# Designing a Minibinder Against CecR, One Mutation at a Time

The surface this binder covers is a patch of helices and connecting loops that mixes greasy rings, small polar side chains and several positive charges. It belongs to the HTH-type transcriptional dual regulator CecR from Pseudomonadota, a member of the helix-turn-helix class of DNA-binding proteins.

Target sequence: MHDQDTLNARSRETRDRLIRAGLALFSRHGLDGVRTRQLVDEAGVNQSAIPYHFGGKDGVYAAVLEQVAAHITERLGLPRPAATSPDSARAALQLLMQDFVSALLDSEASAASSLLLAREQLQPTEQFDALYGQLFQPLHETIANLVADIRGQTHGDRDAILRAHAILGQALAFAVAREALLRRLGVQSLSPKDIQNIVQMVGNMAISACS

On the target's helices, the patch includes Arg10, Ser11, Thr14, Thr36, Arg37, Ser48, Pro51, Tyr52, His53 and Lys57. Its loops add Arg35, Asn46, Gly55 and Gly56.

The binder is a 73-residue chain of short helices.

Starting design: MTVEELIEYFKNNKEALKELIEAQYISEDKALEYMKENFGVDKEFFKQFEDELFDDYGDEFFDFLYDDFFKDR

Folding the sequences together gives this model.
């Protein structure tokens, strides 16, 4: 193995460790609540890794958001082709919403991602415009266009946009407003069976919201 | 020379800061060697300088370097 291959692997590992540390810390504390020392300590990397790979913690934060957005868009297959009938739009919407809520619930990293995205909605940073363009806009638009196809509306119809927002809200409640749910269920975390039931419910509720 | 004066030097000398970051990314010993050679500081002074540079001045201080020197590494 060449020395250059080893250095490239270490560099990629260092970036990955910092992004994982950033996801964990920024989701819990927000951008302002995290210091660069905390990031390097959590990641187990030297102090120069942040300026070297990212410039500063704002760069780490941007990279974390980009990776979260890229991961979700890849899992959802966004952008999606236009539906050709109301029946195919129903099937596509159901699958999209099942995939979306699965992407929010299926791991501790998914839970952290959900919190980070929620923080950006509640208190947007300079990174919100990029996050909106990469994830929020294409996701919301895809859902709204499917709603319009199901209901016989034109794309961009205000009613379809509002319904898409409600459909997203139903899914997001399980990921973001989780504390009350866990207390009502008397558990520390959702079981795999709970997650499967939620995935089915969200898919069904998305279709119901189109009627 | 105080730690604060040295930090101010690096704020005003992008090339020196780039060299320090590159040396430290290789290893702590390389960074110390660089600082001894170029500024005559001992290990204890360097440790204090390093802590203050990365903890107290780091976040906004380093953002401008990334686009100029490190973005494509």
């Amino acid at each position: 193995m060449h020395d250059q291959d080893t250095l490239n692997a270490r560099s990629r590992e260092t970036r990955d460790r910092l992004i994982r540390a950033g996801l964990a810390l920024f989701s819990r504390h927000g951008l302002d609540g995290v210091r660069t020392r905390q990031l390097v300590d959590e990641a187990g990397v030297n102090q120069s890794a942040i300026p070297y790979h990212f410039g500063g913690k704002d760069g780490v934060y941007a990279a974390v958001l980009e990776q979260v957005a890229a991961h979700i868009t890849e899992r959802l297959g966004l952008p999606r082709p236009a539906a050709t009938s109301p029946d195919s739009a129903r099937a596509a919407l159901q699958l999209l919403m099942q995939d979306f809520v699965s992407a929010l619930l299926d791991s501790e990293a998914s839970a952290a991602s959900s919190l980070l995205l929620a923080r950006e909605q509640l208190q947007p940073t300079e990174q919100f415009d990029a996050l909106y363009g990469q994830l929020f806009q294409p996701l919301h638009e895809t859902i709204a266009n499917l709603v319009a196809d199901i209901r016989g509306q034109t794309h961009g119809d205000r009613d379809a946009i509002l319904r898409a927002h409600a459909i997203l809200g139903q899914a997001l409640a399980f990921a973001v407003a989780r504390e009350a749910l866990l207390r009502r269920l008397g558990v520390q975390s959702l079981s795999p069976k709970d997650i499967q039931n939620i995935v089915q419910m969200v898919g069904n509720m998305a279709i119901s919201a189109c009627s | 020379m105080t730690v604060e004066e040295l930090i101010e030097y690096f704020k005003n000398n992008k090339e020196a800061l780039k060299e320090l970051i590159e040396a430290q990314y290789i290893s702590e010993d390389k960074a110390l060697e660089y600082m001894k050679e170029n500024f005559g500081v001992d290990k204890e002074f360097f440790k204090q300088f390093e802590d203050e540079l990365f903890d107290d001045y780091g976040d906004e201080f380093f953002d401008f370097l990334y686009d100029d020197f490190f973005k494509d590494r």

Binder helix 2 brings Ile21, Gln24 and Tyr25 to target residues Ser48 through His53. Helix 4 sets Phe54 against Gln47, Ser48 and Pro51, and binder Asp51 and Asp55 form salt bridges with target Arg37. Helix 5 adds Phe62, Asp63, Tyr66 and Phe70, which run along Pro51 to Gly56.

Every structure and every ranking here is computed; nothing has been measured. Each design below starts from the best design so far and is compared with it.

## Y25H

Tyr25 sits on binder helix 2. It packs against target Ser48, Ala49, Tyr52 and His53, and hydrogen-bonds to His53. The mutation swaps its phenol ring for a smaller, more polar imidazole.

This design ranks worse in the predictions, so the starting design remains the reference. The model gives no dependable placement for His25, so its new contacts can't be read. A likely reason is that histidine offers less aromatic surface to Tyr52 and His53.

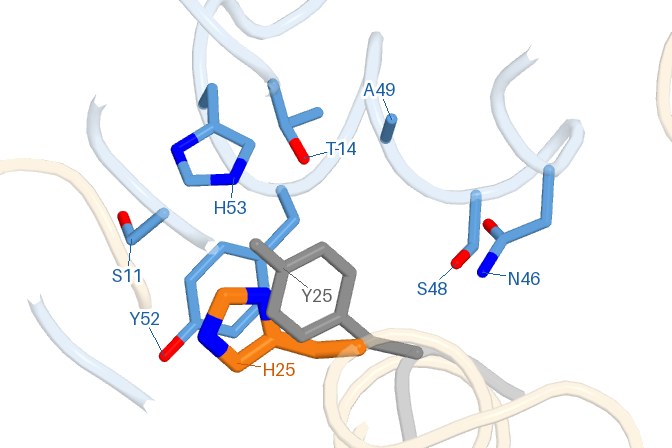
Y25H in close-up, with the old side chain in gray, the new one in orange and target residues, including Tyr52 and His53, in blue. These views use one predicted model apiece and draw its polar contacts as dashes; a bond that most other predictions lack is treated as absent in the text.

## I21Y/E50T/D51Y

Ile21, on helix 2, packs against target Ser48, Pro51 and Tyr52. On helix 4, Glu50 only grazes Gln47, while Asp51 holds a salt bridge with Arg37. Here Ile21 and Asp51 both become tyrosine, and Glu50 becomes threonine.

Predicted affinity falls sharply, and the mutations are dropped. None of the three new side chains is placed reliably. D51Y removes the negative charge that paired with Arg37, which may contribute, but the three changes can't be separated.

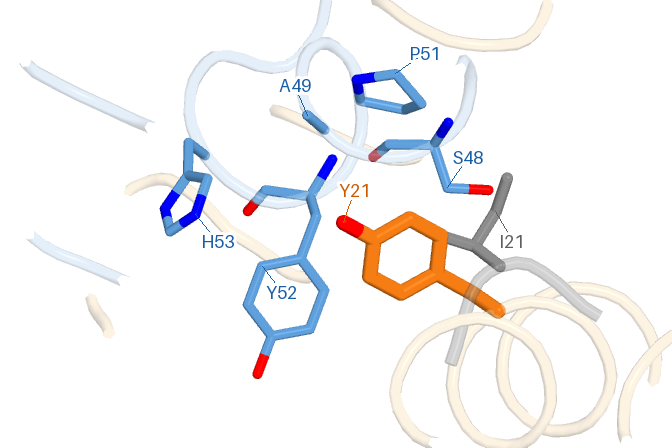
I21Y laid onto the earlier design's pose, near target Ser48, Pro51 and Tyr52.

## Q24H/E52K

Gln24 lies on helix 2, where it packs against target Ser48 and hydrogen-bonds to it. Glu52, on helix 4, has no regular contact with the target. The mutations put histidine at 24 and reverse the charge at 52.

The result is a predicted gain, and both mutations are carried forward. His24 keeps its contact and hydrogen bond with Ser48, and its backbone now also hydrogen-bonds to Asn46. Elsewhere, Asp51 loses its salt bridge with Arg37 and Phe54 loses its packing against Pro51. The extra bond at Asn46 may outweigh those losses, though Lys52, which still touches nothing, could also play a part.

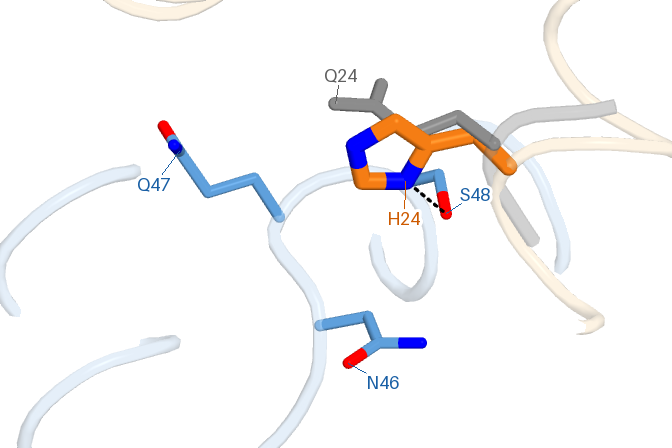
Q24H beside target Asn46, Gln47 and Ser48.

## D63F

Asp63 is on helix 5, at the edge of the target's glycine pair, Gly55 and Gly56, which it touches only lightly. This single mutation replaces a small, charged side chain with a large, greasy ring.

It is predicted to bind far worse, and Asp63 stays. The model finds no trustworthy position for Phe63. Because nothing else changes, the loss belongs to this swap, and phenylalanine's bulk and lack of charge are the probable reasons.

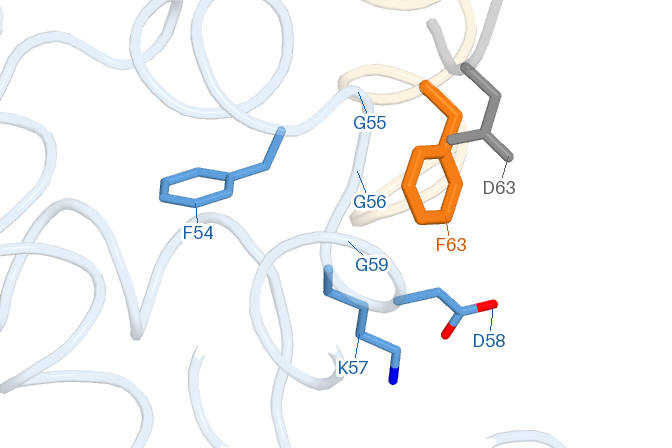
D63F laid onto the earlier design's pose, around target Phe54, Gly55, Gly56 and Lys57.

## D55S/D63F/D67H

This design repeats D63F with two additions. Asp55, in the loop before helix 5, packs against target Arg37 and forms a salt bridge with it. Asp67, further along helix 5, makes no regular contact.

A large predicted loss follows, and the best design so far is unchanged. None of the three new residues has a reliable placement. D63F is already costly alone, so it probably accounts for much of the damage; what D55S and D67H add remains unknown.

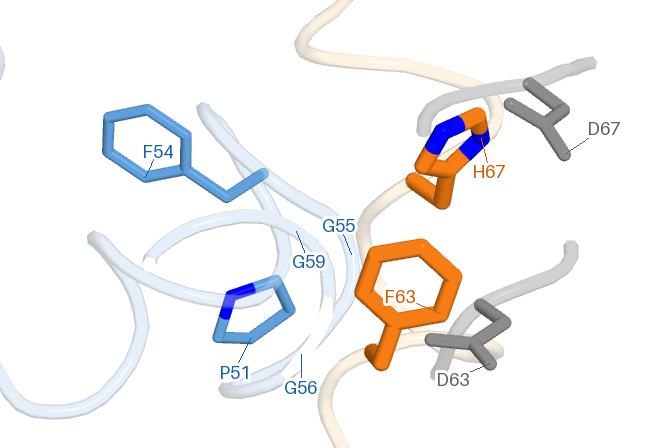
D63F and D67H laid onto the earlier design's pose, near target Pro51, Phe54, Gly55 and Gly56.

## G58N

Gly58 sits on helix 5 without regularly touching the target. The mutation gives this position a polar side chain.

Predicted affinity rises by a wide margin, and G58N joins the best design so far. Asn58 itself still makes no regular contact. The differences appear at its neighbors: Tyr25 gains a hydrogen bond to target Ser11, Phe54 packs against Pro51 again, and Asp56 hydrogen-bonds to the backbone of Thr36. The benefit therefore looks indirect, but the contacts don't show how the mutation produces it.

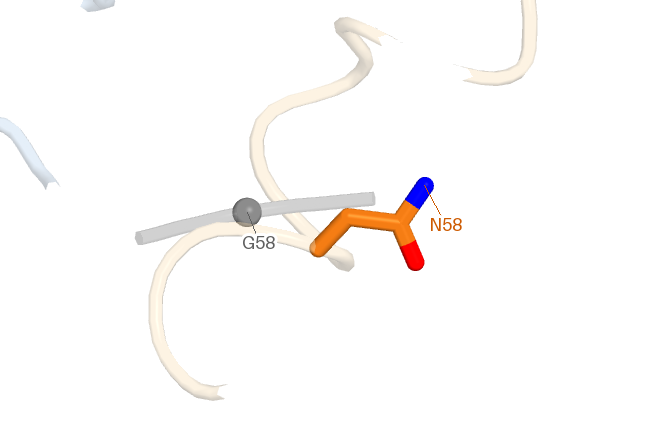
G58N on the binder, with no target residue close enough to be drawn.

## H24Y/E50S/D72R

His24 now packs against target Asn46 and Ser48, hydrogen-bonds to Ser48, and makes a backbone hydrogen bond to Asn46. Glu50 grazes Gln47, and Asp72, near the end of the chain, touches nothing regularly. They become tyrosine, serine and arginine.

This design ranks far worse, so all three mutations are set aside. Tyr24 still packs against Ser48, but both hydrogen bonds and the contact with Asn46 are gone. Ser50 grazes Gln47 as before, and Arg72 remains free. Ile21 also loses its contact with Ser48, and Tyr25 its bond to Ser11. Tyrosine's greater size may disturb this polar corner, although the mutations were not tested apart.

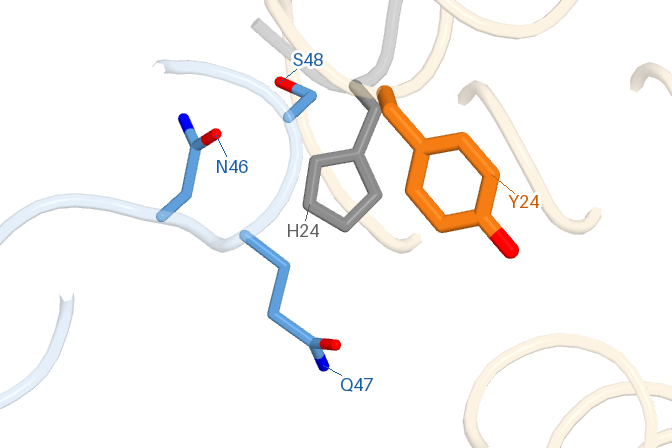
H24Y beside target Asn46, Gln47 and Ser48.

## H24T/F54L/D63Y

Three contact positions change together. His24 has the Asn46 and Ser48 contacts just described, Phe54 packs against target Gln47, Ser48 and Pro51, and Asp63 hydrogen-bonds to the backbone of Gly56.

The combination is expected to hurt badly, and it goes no further. No replacement has a dependable pose. One plausible factor is that tyrosine, like phenylalanine, is bulky and uncharged at position 63, but H24T and F54L may be just as much to blame.

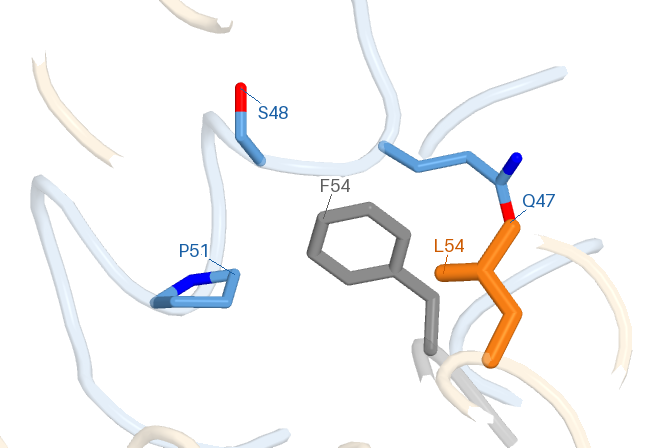
F54L laid onto the earlier design's pose, near target Gln47, Ser48 and Pro51.

## E50A

Glu50 on helix 4 makes only glancing contact with target Gln47. Alanine removes its charge and most of its side chain.

For such a light contact, the predicted loss is strikingly large, and Glu50 is kept. Ala50 no longer reaches the target regularly. Asp55 gains a salt bridge with Arg37, but Phe54 loses Pro51, and Asp56 loses its hydrogen bonds to Thr36 and to that residue's backbone. Alanine's lack of polarity may matter here, yet the contact at Gln47 seems too slight to explain the whole effect.

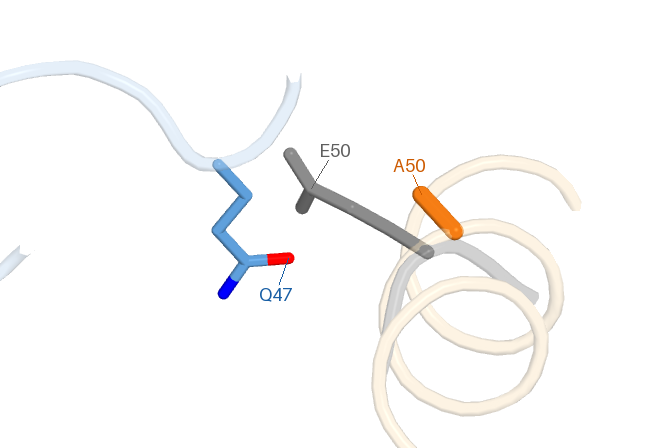
E50A beside target Gln47.

## I21A/Y66W/R73Y

Ile21 packs against target Ser48, Pro51 and Tyr52. Tyr66, on helix 5, packs against Tyr52, His53, Phe54 and Gly55, and hydrogen-bonds to the backbone of His53. Arg73, at the chain's end, lightly touches Tyr52. The mutations shrink the first, enlarge the second and remove the charge from the third.

Predicted affinity drops steeply, leaving the best design so far in place. None of the new side chains is modelled with confidence. Alanine has much less greasy surface than isoleucine, which may weaken the packing at Pro51, but blame can't be divided among the three.

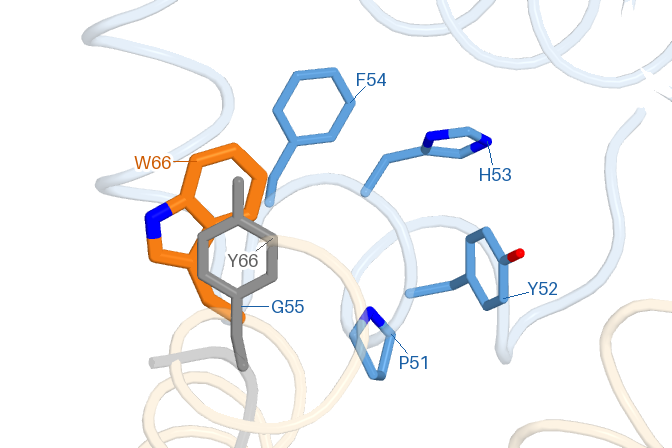
Y66W laid onto the earlier design's pose, near target Tyr52, His53, Phe54 and Gly55.

## I26L/F54N

Ile26, on helix 2, lightly touches target Arg10 and Asn46. Phe54 packs against Gln47, Ser48 and Pro51. The first mutation is a subtle change of shape; the second replaces an aromatic ring with a small polar group.

The pair is predicted to bind much worse and is not kept. Neither new residue settles into a reliable pose. F54N is the more drastic change, since asparagine can't supply the same greasy surface to Pro51, but I26L has not been cleared.

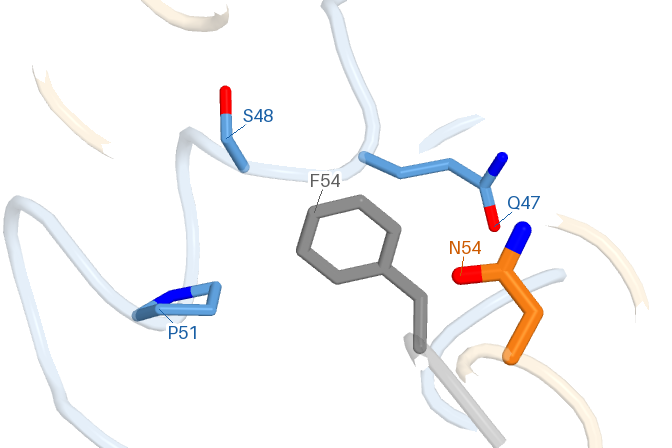
F54N laid onto the earlier design's pose, near target Gln47, Ser48 and Pro51.

## S27P/D56A/F62Y

Ser27, in the loop after helix 2, grazes target Asn46. Asp56, at the start of helix 5, packs against Arg35 and Thr36, and hydrogen-bonds to both the side chain and the backbone of Thr36. Phe62 packs against Pro51. They become proline, alanine and tyrosine.

Another large predicted loss results, and the mutations are discarded. The model places none of the new residues dependably. Alanine can't make the side-chain hydrogen bonds that Asp56 makes, a likely contributor among three unseparated changes.

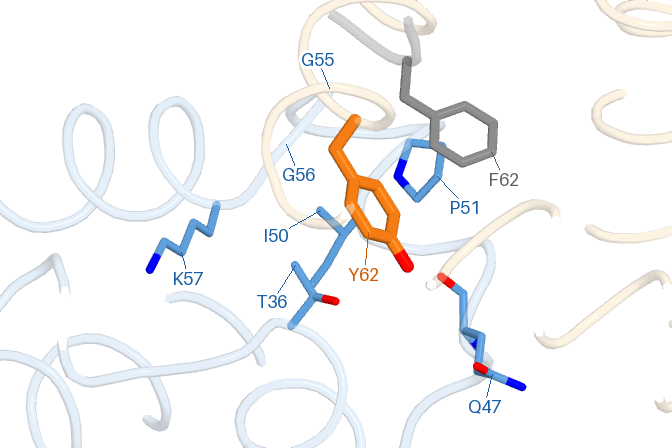
F62Y laid onto the earlier design's pose, near target Pro51, Gly55, Gly56 and Lys57.

## E22Y/D51E/D55Y

All three positions have only light contacts: Glu22 with target Tyr52, Asp51 with Gln47, and Asp55 with Arg35. Two become tyrosine, and Asp51 gains length while keeping its charge.

The design ranks far worse despite acquiring contacts, so it is not adopted. Tyr22 packs against Tyr52, Glu51 forms a salt bridge with Arg37, and Tyr55 packs against Thr36, Arg37 and Gln47. However, the whole pose shifts. Ile21 loses Ser48, His24 loses its packing against Asn46, and Asp56 loses its bond to the Thr36 backbone. The bulk of the new tyrosines may force that shift.

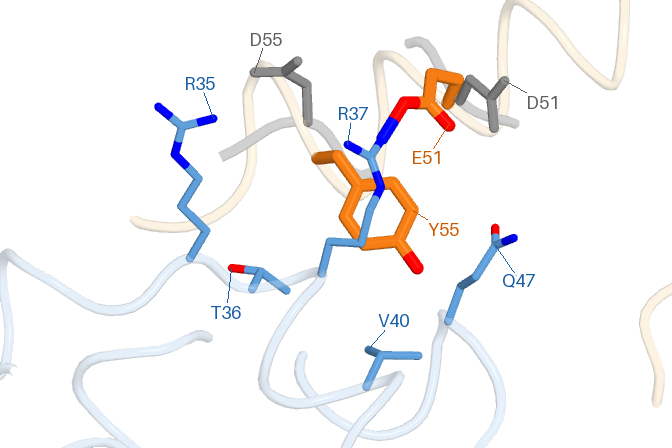
D55Y and D51E near target Arg35, Thr36, Arg37 and Gln47.

## L20Y/Y57D/F64E

Leu20 on helix 2, and Tyr57 and Phe64 on helix 5, make no regular contact with the target. The mutations place a tyrosine at 20 and acidic side chains at 57 and 64.

Predicted affinity rises, and all three mutations are carried forward. The new residues don't regularly touch the target either, so the contacts leave the gain unexplained and don't show which mutation matters.

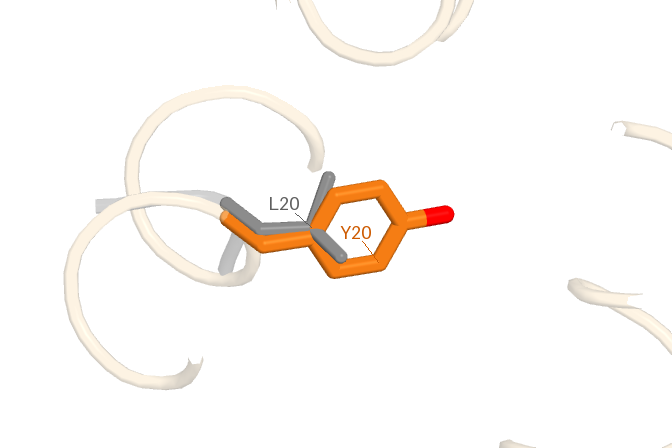
L20Y on the binder, with no target residue close enough to be drawn.

## I21Y/Y25L/R73V

Ile21 keeps its packing against target Ser48, Pro51 and Tyr52. Tyr25 now does a great deal: its side chain hydrogen-bonds to Ser11 and His53, its backbone bonds to Arg10 and Ser48, and it packs against Thr14, Ala49, Tyr52 and His53. Arg73 packs against Tyr52 and hydrogen-bonds to it.

This design is predicted to bind far worse, and the best design so far stands. No new side chain has a credible placement. Leucine has no polar group to replace tyrosine's side-chain hydrogen bonds, which may be one cause, but the other two mutations also alter contact residues.

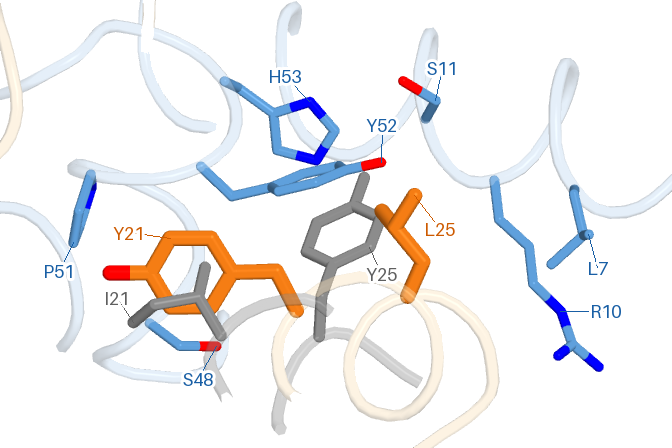
Y25L and I21Y near target Arg10, Ser11, Tyr52 and His53.

## H24D/D56N/F62I

His24 has its usual contacts with target Asn46 and Ser48. Asp56 packs against Arg35 and Thr36 and hydrogen-bonds to Thr36, while Phe62 packs against Pro51 and Gly55. The mutations introduce a charge at 24, remove one at 56 and replace a ring at 62.

A large predicted loss rules the combination out. Asp24 keeps its hydrogen bonds to Asn46 and Ser48, so those bonds alone don't secure a good result. Asn56 merely grazes Arg35 and Thr36, and Ile62 keeps Pro51 but loses Gly55. Nearby, Tyr25 loses Thr14, and Asp59 loses Gly56 and its bond to the Lys57 backbone. Losing the negative charge beside Arg35 may contribute, though the effects are entangled.

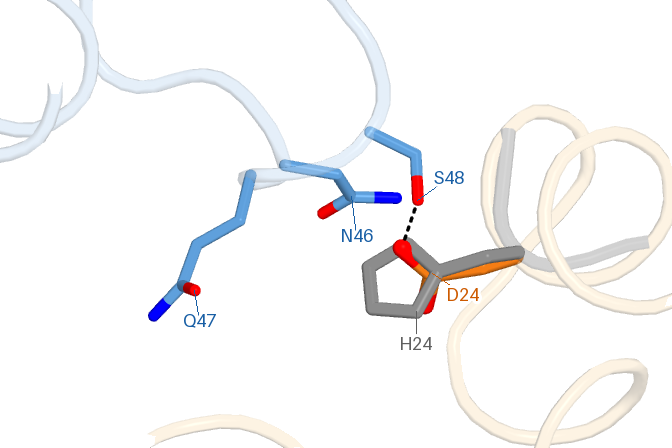
H24D beside target Asn46, Gln47 and Ser48.

## E50S

Glu50 still makes its glancing contact with target Gln47. Serine is shorter and uncharged, but polar.

The predicted affinity is essentially unchanged, so the mutation is not carried forward. Ser50 touches Gln47 as lightly as glutamate does. Set beside the large loss from E50A, this suggests that some polarity is useful here and a negative charge is not essential.

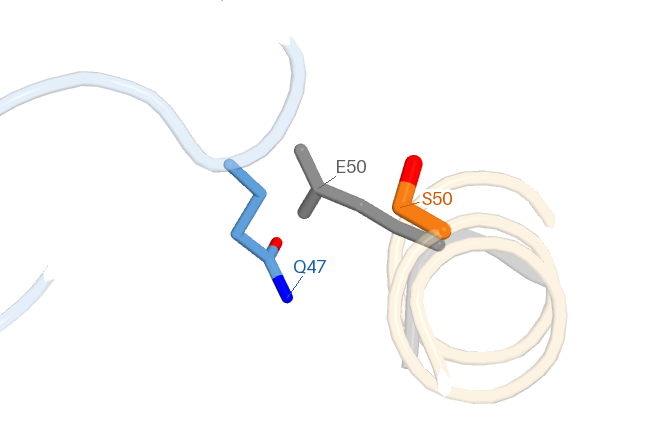
E50S beside target Gln47.

## The overall best design

The best design overall is the one that adds L20Y/Y57D/F64E to Q24H/E52K and G58N. It is predicted to bind far better than the starting design.

Final design: MTVEELIEYFKNNKEALKEYIEAHYISEDKALEYMKENFGVDKEFFKQFEDKLFDDDNDEFFDELYDDFFKDR

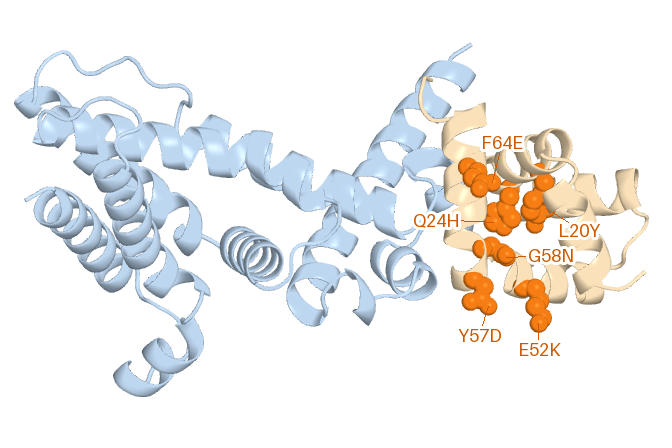
The whole final complex, with the target in pale blue, the binder in pale orange, and the side chains that differ from the start as orange spheres.

## What this target wants from a binder

The predictions favor a tyrosine at binder position 25, where an aromatic ring with a polar group meets target Ser11, Tyr52 and His53. Histidine alone does worse there, and leucine fares badly in a combination.

Around Pro51, they favor keeping the greasy residues Ile21, Phe54 and Phe62. Every replacement tried at these positions comes with a large loss, but always alongside other mutations. The same caution applies to Tyr66 and Arg73 near Tyr52.

Polar spots need compact, polar partners. Asp63 suits the Gly55–Gly56 edge, and phenylalanine there is clearly costly. Asp56 appears valuable beside Arg35 and Thr36, though it was never tested alone. His24 fits near Asn46 and Ser48, while tyrosine, threonine and aspartate all appear in designs that lose. Position 50 tolerates serine but not alanine.

Two habits are worth avoiding. One is chasing contacts for their own sake: new salt bridges with Arg37 appear in designs that rank far worse, and the final interface has none. The other is ignoring residues away from the target, since G58N brings a large predicted gain without touching it.